# Designing an antibody Fv against sporulation protein YqfC

The target is sporulation protein YqfC from unclassified Bacillota, possibly a single domain of it: MQREGSAVERERPSVAERLVHALDLPPEVLLNVPKTTLIGNVQVLVENHLGLLQYDPRAMRIRTARGELVITGAGLRIGSILPRELVVDGRIVHVELRR

The starting Fv, numbered sequentially along each of its heavy and light chains: VH: EVQLVQSGAEVKKPGESLRISCKGSGYTFTKYVIEWVRQMPGKGLEWMGDIDPEDSYTNYSPSFQGHVTISADKSISTAYLQWSSLKASDTAMYYCARRGIVDSYGDIYWGQGTLVTVSS VL: DIVMTQTPLSLPVTPGEPASISCKSSQSSQLLKYIPNPYTWYLQKPGQSPQLLIYWVSNRYSGVPDRFSGSGSGTDFTLKISRVEAEDVGVYYCQNHFGPLVTFGQGTKLEIK

Predicted starting complex, target first:
Amino acid sequence: MQREGSAVERERPSVAERLVHALDLPPEVLLNVPKTTLIGNVQVLVENHLGLLQYDPRAMRIRTARGELVITGAGLRIGSILPRELVVDGRIVHVELRR
Amino acid sequence: EVQLVQSGAEVKKPGESLRISCKGSGYTFTKYVIEWVRQMPGKGLEWMGDIDPEDSYTNYSPSFQGHVTISADKSISTAYLQWSSLKASDTAMYYCARRGIVDSYGDIYWGQGTLVTVSS
Amino acid sequence: DIVMTQTPLSLPVTPGEPASISCKSSQSSQLLKYIPNPYTWYLQKPGQSPQLLIYWVSNRYSGVPDRFSGSGSGTDFTLKISRVEAEDVGVYYCQNHFGPLVTFGQGTKLEIK
């Protein structure tokens, strides 16, 4: 069961948004927004990413439809990378969405 | 003005220890990575490793891992490159350079170099 | 590990003529679909520290003349000098930064013939 109505996820009302409610689908799939999942301070999962802009062990910059996701820390590495999913492992110190 | 000033030339014998330094000025030292680069006489540039002075997180080239120590003292804006036992093959020019952490790749400055000569 | 191969290693050029230096990475092209492979070009003039020319493949550093240009994608990158001048003499290095590793090419020595 997915939910809508997170204050962070609302950029613009649309027909697709109404259909998400009716179809019980994850809103980020239908609204084409990034979904970022932080697991403690050791992992970030980014869904619906648009690729990396920076790849090094102290900073990763990930392009999304809503801006750049900037992850800083130490020992950062790519745990996995797929067309729609990106996993960053390491010691996570800061996560910021930059418009 | 951003500057990286390195310690003076060294003449050493095999088996001796050595620490050379790189002092940053004109900027916030802990906001940048310090890299070390070796250039053997007549040869190209070789990346040795780098350090974030804020937390001392350090990466080494596999070629230099275990052969040198990179460290920093952020209270005096200084990074160090150190050998516990020098070899003649350590004779080279050593440069430090600073590099940005987030989207600052064009914000690079180099020190003047430190010549280390190791001979009997 | 990543190997950076520069071609040519020696480049004698008549003043006023163009020059081109190639740099190739051993990096897997499959990963480059998602992971950036930024290239940096340095010039080391005789007796000097390296100086930045081009960063992130094609961006000229402040103060670098526009006769210098960088281009490329994937594993193949090129530095071009449209019209070589006497002050351009020195050794040119490409550099790659991939994950925790920074790697230099072997260098290309540019000389006036």

Every structure and outcome here is a computer prediction, untested in the lab.

## Heavy Tyr57 to Phe, light Pro36 to Asn, light Gly99 to Ala

Computed binding falls far below the starting design's. Originally, heavy Tyr57 hydrogen-bonds to the backbone of target Gly75, light Pro36 lies along target Leu52 through Tyr55, and light Gly99 pairs backbones with Tyr55. Phe lacks the hydroxyl for that Gly75 bond, but the mutant cannot be placed reliably, leaving the cause open.

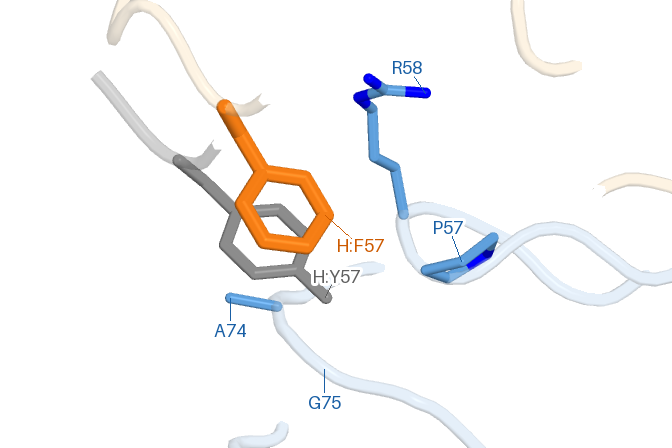
Heavy Tyr57 to Phe near target Pro57, Arg58 and Gly75, with the old side chain gray, the new orange and the target blue. Dashes in these pictures mark polar contacts in a single prediction; only those that persist from model to model count as bonds in the text.

## Heavy Asp52 to Thr, heavy Val102 to Thr, light His97 to Phe

This mutant also scores far below the start, with no dependable binding geometry. Heavy Asp52 normally touches target Arg58, heavy Val102 meets target Arg61 and Val70, and light His97 rests on target Asp56. Disturbing any of these could be responsible.

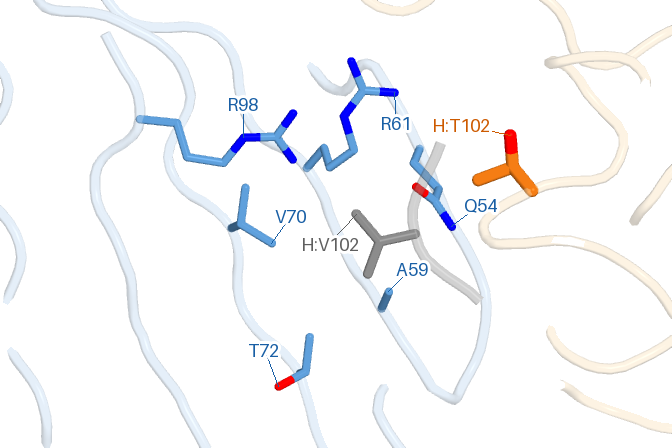
Heavy Val102 to Thr, overlaid on the earlier pose near target Arg61 and Val70.

## Light Gln30 to Glu

Computed binding goes up, making this the best design so far. Neither Gln nor Glu touches the target consistently, so contacts do not explain the gain. The added negative charge may attract the site's arginines from a distance.

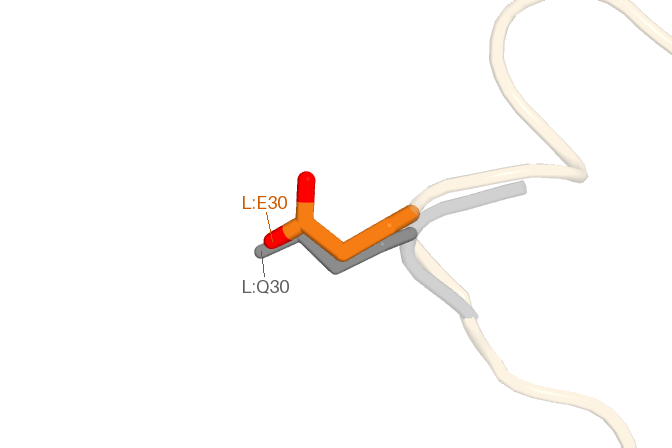
Light Gln30 to Glu, with no target residue close enough to show.

## Heavy Asp50 to Ser, Arg99 to Leu and Tyr105 to Pro

These replacements send computed binding sharply down. Removing heavy Arg99 should ease repulsion with target Arg58, but heavy Asp50's salt bridge to that arginine goes too. So does heavy Tyr105, which touches target Gln54 and hydrogen-bonds to Arg61. The resulting complex is too uncertain to interpret.

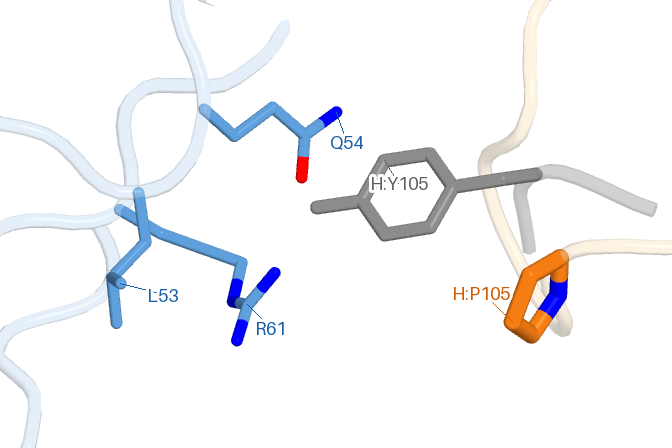
Heavy Tyr105 to Pro, overlaid on the earlier pose near target Gln54 and Arg61.

## Heavy Val102 to Tyr

The mutant scores far below the best design so far. Val sits in CDR-H3 against target Arg61, and with Tyr no convincing arrangement emerges. The aromatic ring is probably too bulky for this spot.

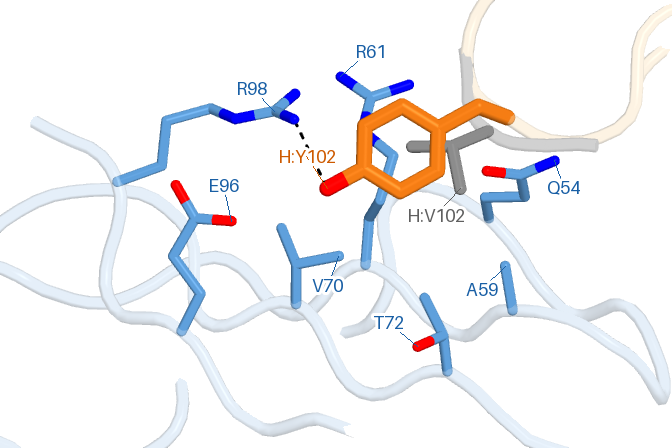
Heavy Val102 to Tyr near target Arg61, Val70 and Thr72.

## Heavy Asp52 to Ser, light Ile35 to Val

Computed binding rises, and both replacements are kept. Heavy Ser52 hydrogen-bonds to target Arg58, where Asp only rested against it. The shorter light Val35 still touches target Tyr55 but no longer reaches Ile78. The new bond may help, though neither replacement is tested alone.

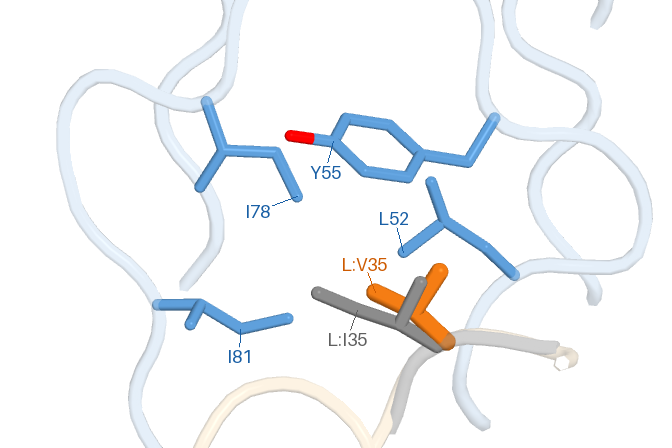
Light Ile35 to Val near target Tyr55 and Ile78.

## Heavy Ser52 to Asp, light Tyr34 to Asp

A steep drop in computed binding follows, and the Fv's placement becomes uncertain. Heavy Asp52 worked in earlier models, so suspicion falls on losing light Tyr34. It covers target Ile81, Leu82 and Pro83, a hydrophobic patch that likely suits a small charged residue poorly.

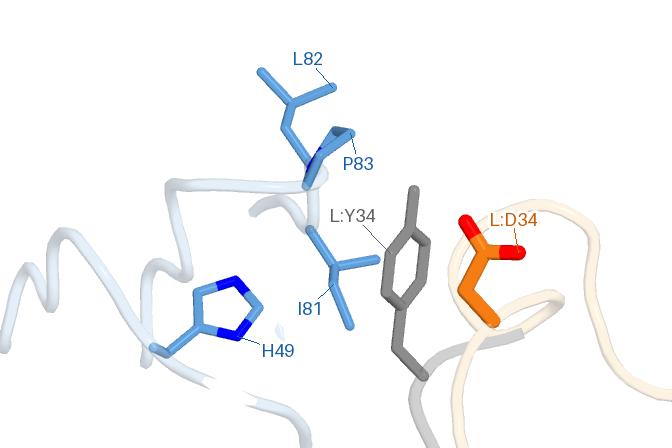
Light Tyr34 to Asp near target Ile81, Leu82 and Pro83.

## Heavy Asp50 to Arg and Tyr105 to Leu

This pair scores far below the best design so far and yields no trustworthy complex. Heavy Tyr105 has no stable contact at this stage, whereas heavy Asp50 forms a salt bridge with target Arg58. Turning that attraction into repulsion is the likelier problem.

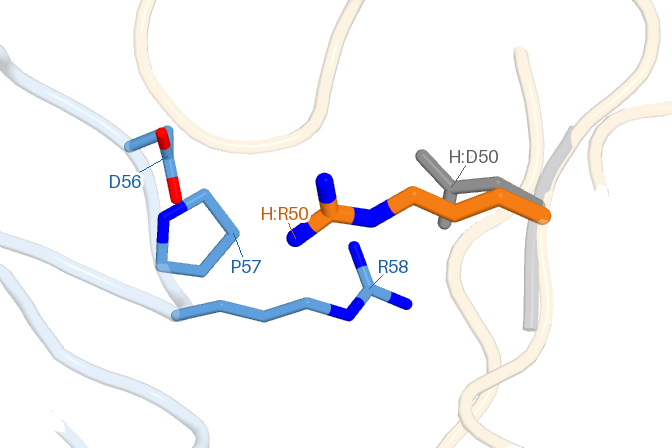
Heavy Asp50 to Arg, overlaid on the earlier pose near target Arg58.

## Heavy Val33 to Ala, Asp50 to Thr and Asp55 to Phe

Computed binding goes down heavily. The replacements shorten heavy Val33, which leans on target Arg58, and remove the acids that pair heavy Asp50 with Arg58 and heavy Asp55 with target Arg91. Lost charge pairing is a plausible cause, without a reliable structure to confirm it.

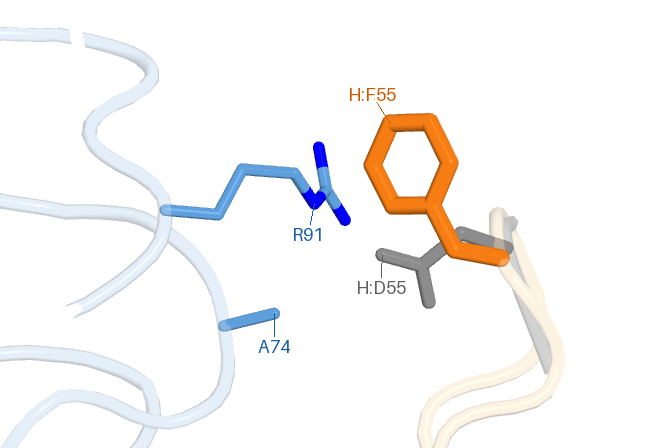
Heavy Asp55 to Phe, overlaid on the earlier pose near target Ala74 and Arg91.

## Heavy Val33 to Asp

This single replacement scores far below the best design so far. An acid beside target Arg58 sounds attractive, yet no clear binding mode survives. Val's nonpolar contact with the arginine may matter more, especially with heavy Asp50 already supplying a countercharge.

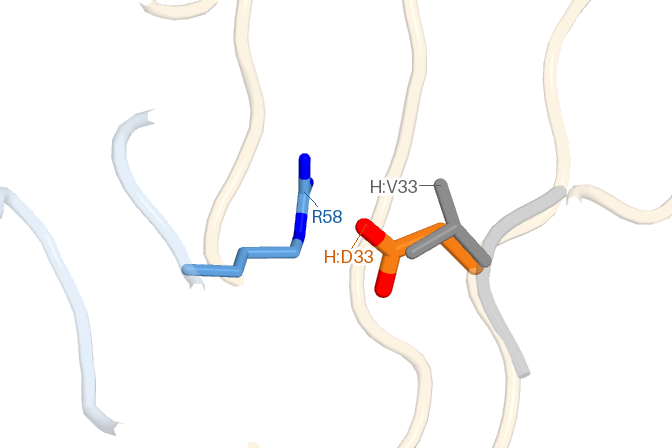
Heavy Val33 to Asp, overlaid on the earlier pose near target Arg58.

## Light Gly99 to Ala

Computed binding goes down. Ala touches target Tyr55, Asp56 and Pro57 but loses Gly's backbone hydrogen bond to Tyr55, while light His97 and Pro100 lose their own packing. A new salt bridge between heavy Arg99 and target Asp56 apparently cannot compensate. The extra methyl probably nudges CDR-L3 out of position.

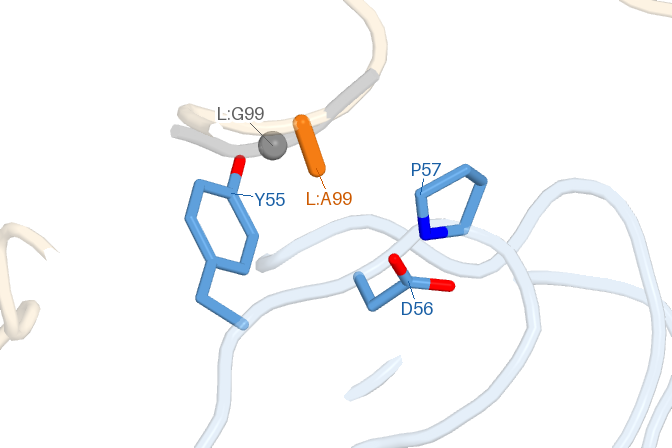
Light Gly99 to Ala near target Tyr55, Asp56 and Pro57.

## Light Pro100 to Asp

Computed binding hardly moves, so Pro stays. Both side chains rest against target Pro57, suggesting that this contact does not depend on the binder's proline ring.

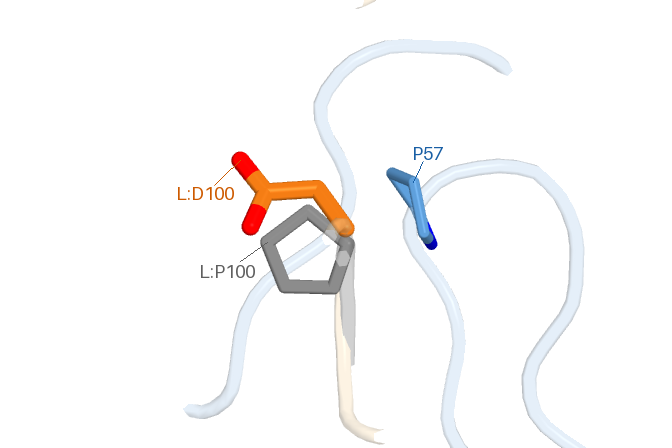
Light Pro100 to Asp beside target Pro57.

## Heavy Ser52 to Glu, heavy Gly100 to Glu, light Pro36 to Glu

The mutant scores above the best design so far, and all three replacements carry forward. Heavy Glu52 trades Ser's hydrogen bond for packing and a salt bridge with target Arg58. Light Glu36 retains Pro's contact with target Leu53, pairs backbones with Leu52 and forms a salt bridge with Arg63. Heavy position 100 has no lasting contact either way.

Nearby, light Phe98 gains target Leu52, while a few contacts disappear, including light Val35's with target Tyr55. Better charge matching plausibly drives the gain, but the credit cannot be divided.

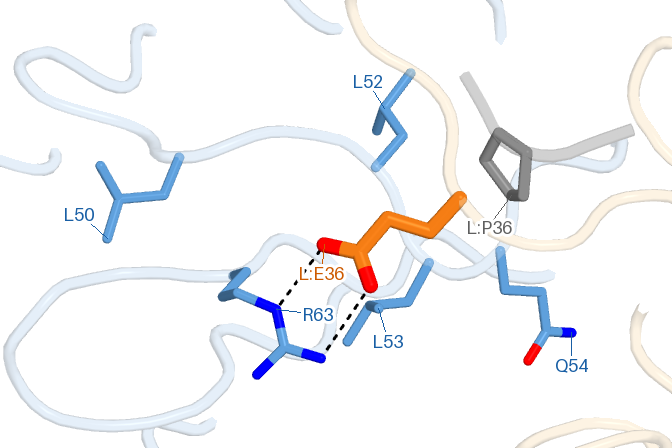
Light Pro36 to Glu near target Leu52, Leu53 and Arg63.

## Heavy Glu52 to Tyr and Asn59 to Met

This pair scores about level with the best design so far and is not kept. Heavy Tyr52 touches target Arg58 without the salt bridge, and heavy Met59 meets target Pro57 as Asn does. Restored packing, heavy Tyr57 on target Gly75 and heavy Ile101 on Arg58, may offset the lost charge.

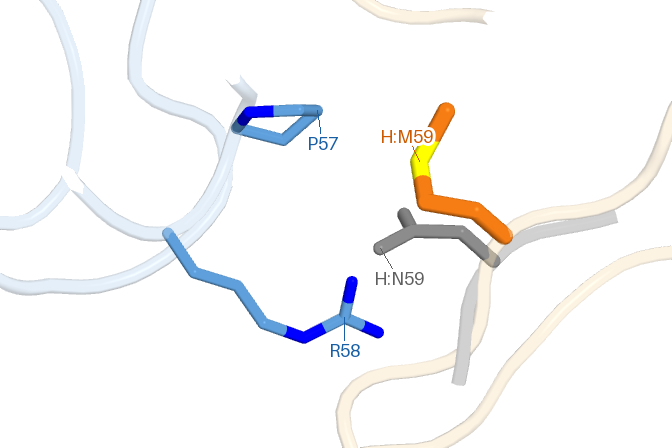
Heavy Asn59 to Met near target Pro57 and Arg58.

## Heavy Asp103 to Leu, heavy Ser104 to Arg, light Phe98 to Val

Computed binding declines. Heavy Leu103 keeps a backbone hydrogen bond to target Gln54 but gives up Asp's salt bridges to Arg61 and Arg98. Where Ser only grazed Gln54, heavy Arg104 pairs with target Glu68 yet brings positive charge near both arginines. Light Val98 holds target Tyr55 but loses Leu52. The poorer charge match probably contributes.

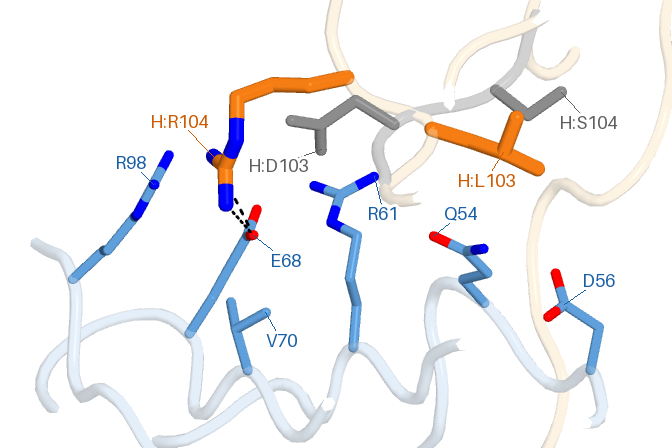
Heavy Asp103 to Leu and Ser104 to Arg near target Arg61, Glu68 and Arg98.

## Heavy Val33 to Leu, heavy Asp103 to Leu, light Tyr34 to Gln

Here computed binding drops a long way. Heavy Leu33 still touches target Arg58, but heavy Leu103 again forfeits the salt bridges. Light Gln34 preserves the backbone bond to target Leu52 and contact with Ile81, while losing His49, Leu82 and Pro83. Backbone bonds alone seem unable to replace these side chains.

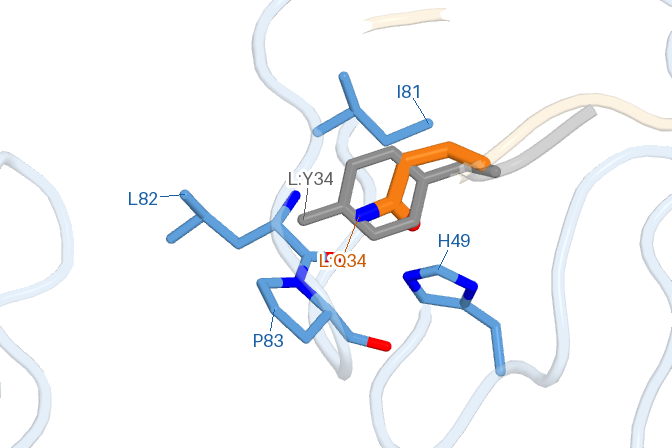
Light Tyr34 to Gln near target His49, Ile81, Leu82 and Pro83.

## Heavy Asn59 to Leu

Computed binding is essentially unchanged, and Asn remains. Leu keeps the contact with target Pro57 and also reaches Arg58, so extra packing here appears to add little.

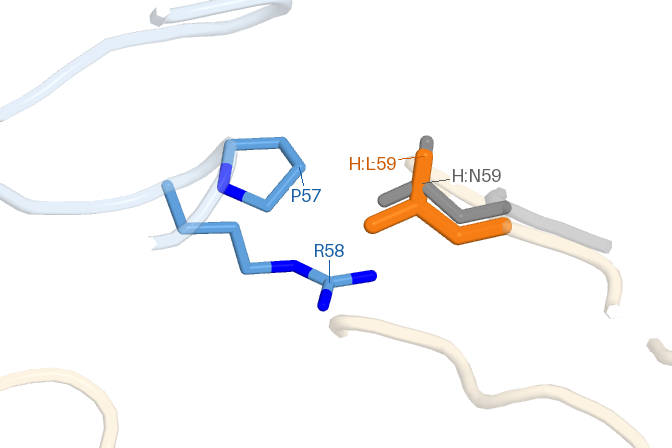
Heavy Asn59 to Leu near target Pro57 and Arg58.

## Heavy Asp50 to Glu, heavy Tyr57 to Thr, light Pro100 to Leu

The mutant scores far below the best design so far. Heavy Glu50 maintains the salt bridge to target Arg58, and light Leu100 settles against target Pro57. Heavy Thr57, however, loses Tyr's packing on target Pro57, Arg58 and Ala74 and its hydrogen bonds to Arg58 and Gly75. That loss is the leading suspect, although heavy Asp103's salt bridge to target Arg61 also breaks.

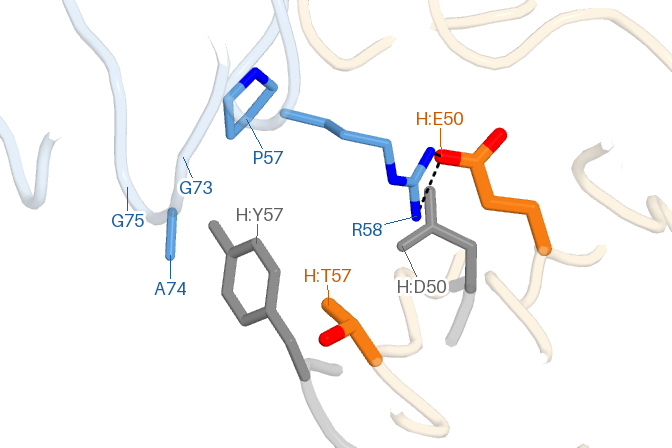
Heavy Tyr57 to Thr and Asp50 to Glu near target Pro57, Arg58, Ala74 and Gly75.

## What YqfC wants from a binder

The overall best design carries heavy Asp52 to Glu and Gly100 to Glu, plus light Gln30 to Glu, Ile35 to Val and Pro36 to Glu. Its computed binding is far above the start's, with a confidently predicted interface.

Its sequence: VH: EVQLVQSGAEVKKPGESLRISCKGSGYTFTKYVIEWVRQMPGKGLEWMGDIEPEDSYTNYSPSFQGHVTISADKSISTAYLQWSSLKASDTAMYYCARREIVDSYGDIYWGQGTLVTVSS VL: DIVMTQTPLSLPVTPGEPASISCKSSQSSELLKYVENPYTWYLQKPGQSPQLLIYWVSNRYSGVPDRFSGSGSGTDFTLKISRVEAEDVGVYYCQNHFGPLVTFGQGTKLEIK

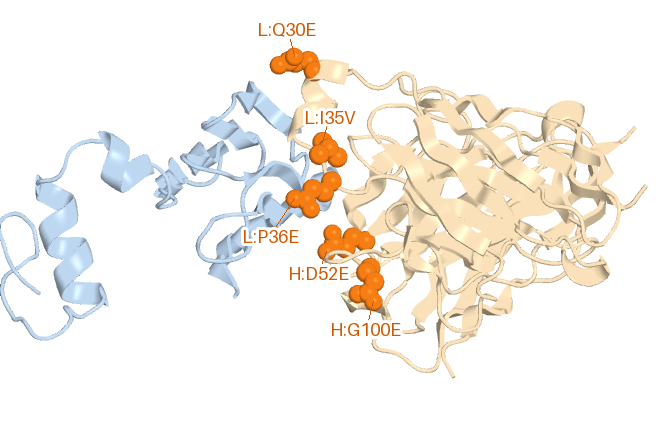
The final complex, with the target pale blue, the binder pale orange and side chains that differ from the start as orange spheres.

The predictions favor acids facing the target's arginines: heavy Asp50 and Glu52 at Arg58, heavy Asp103 at Arg61 and Arg98, and light Glu36 at Arg63. They also favor aromatic coverage, with heavy Tyr57 over target Pro57, Arg58 and Ala74, and light Tyr34 over target Ile81 through Pro83. These preferences are inferred from combined replacements, and the acid at heavy position 52 appears dispensable.

Single replacements argue for compact, nonpolar Val at heavy positions 33 and 102, and for Gly at light position 99, pairing backbones with target Tyr55. Light Glu30 helps without steady contact, while heavy position 59 and light position 100 tolerate some variety.

The models disfavor an acid at heavy position 33, a large ring at heavy 102 and even a methyl at light 99. They also argue against removing either key tyrosine or adding positive charge beside the target's arginines.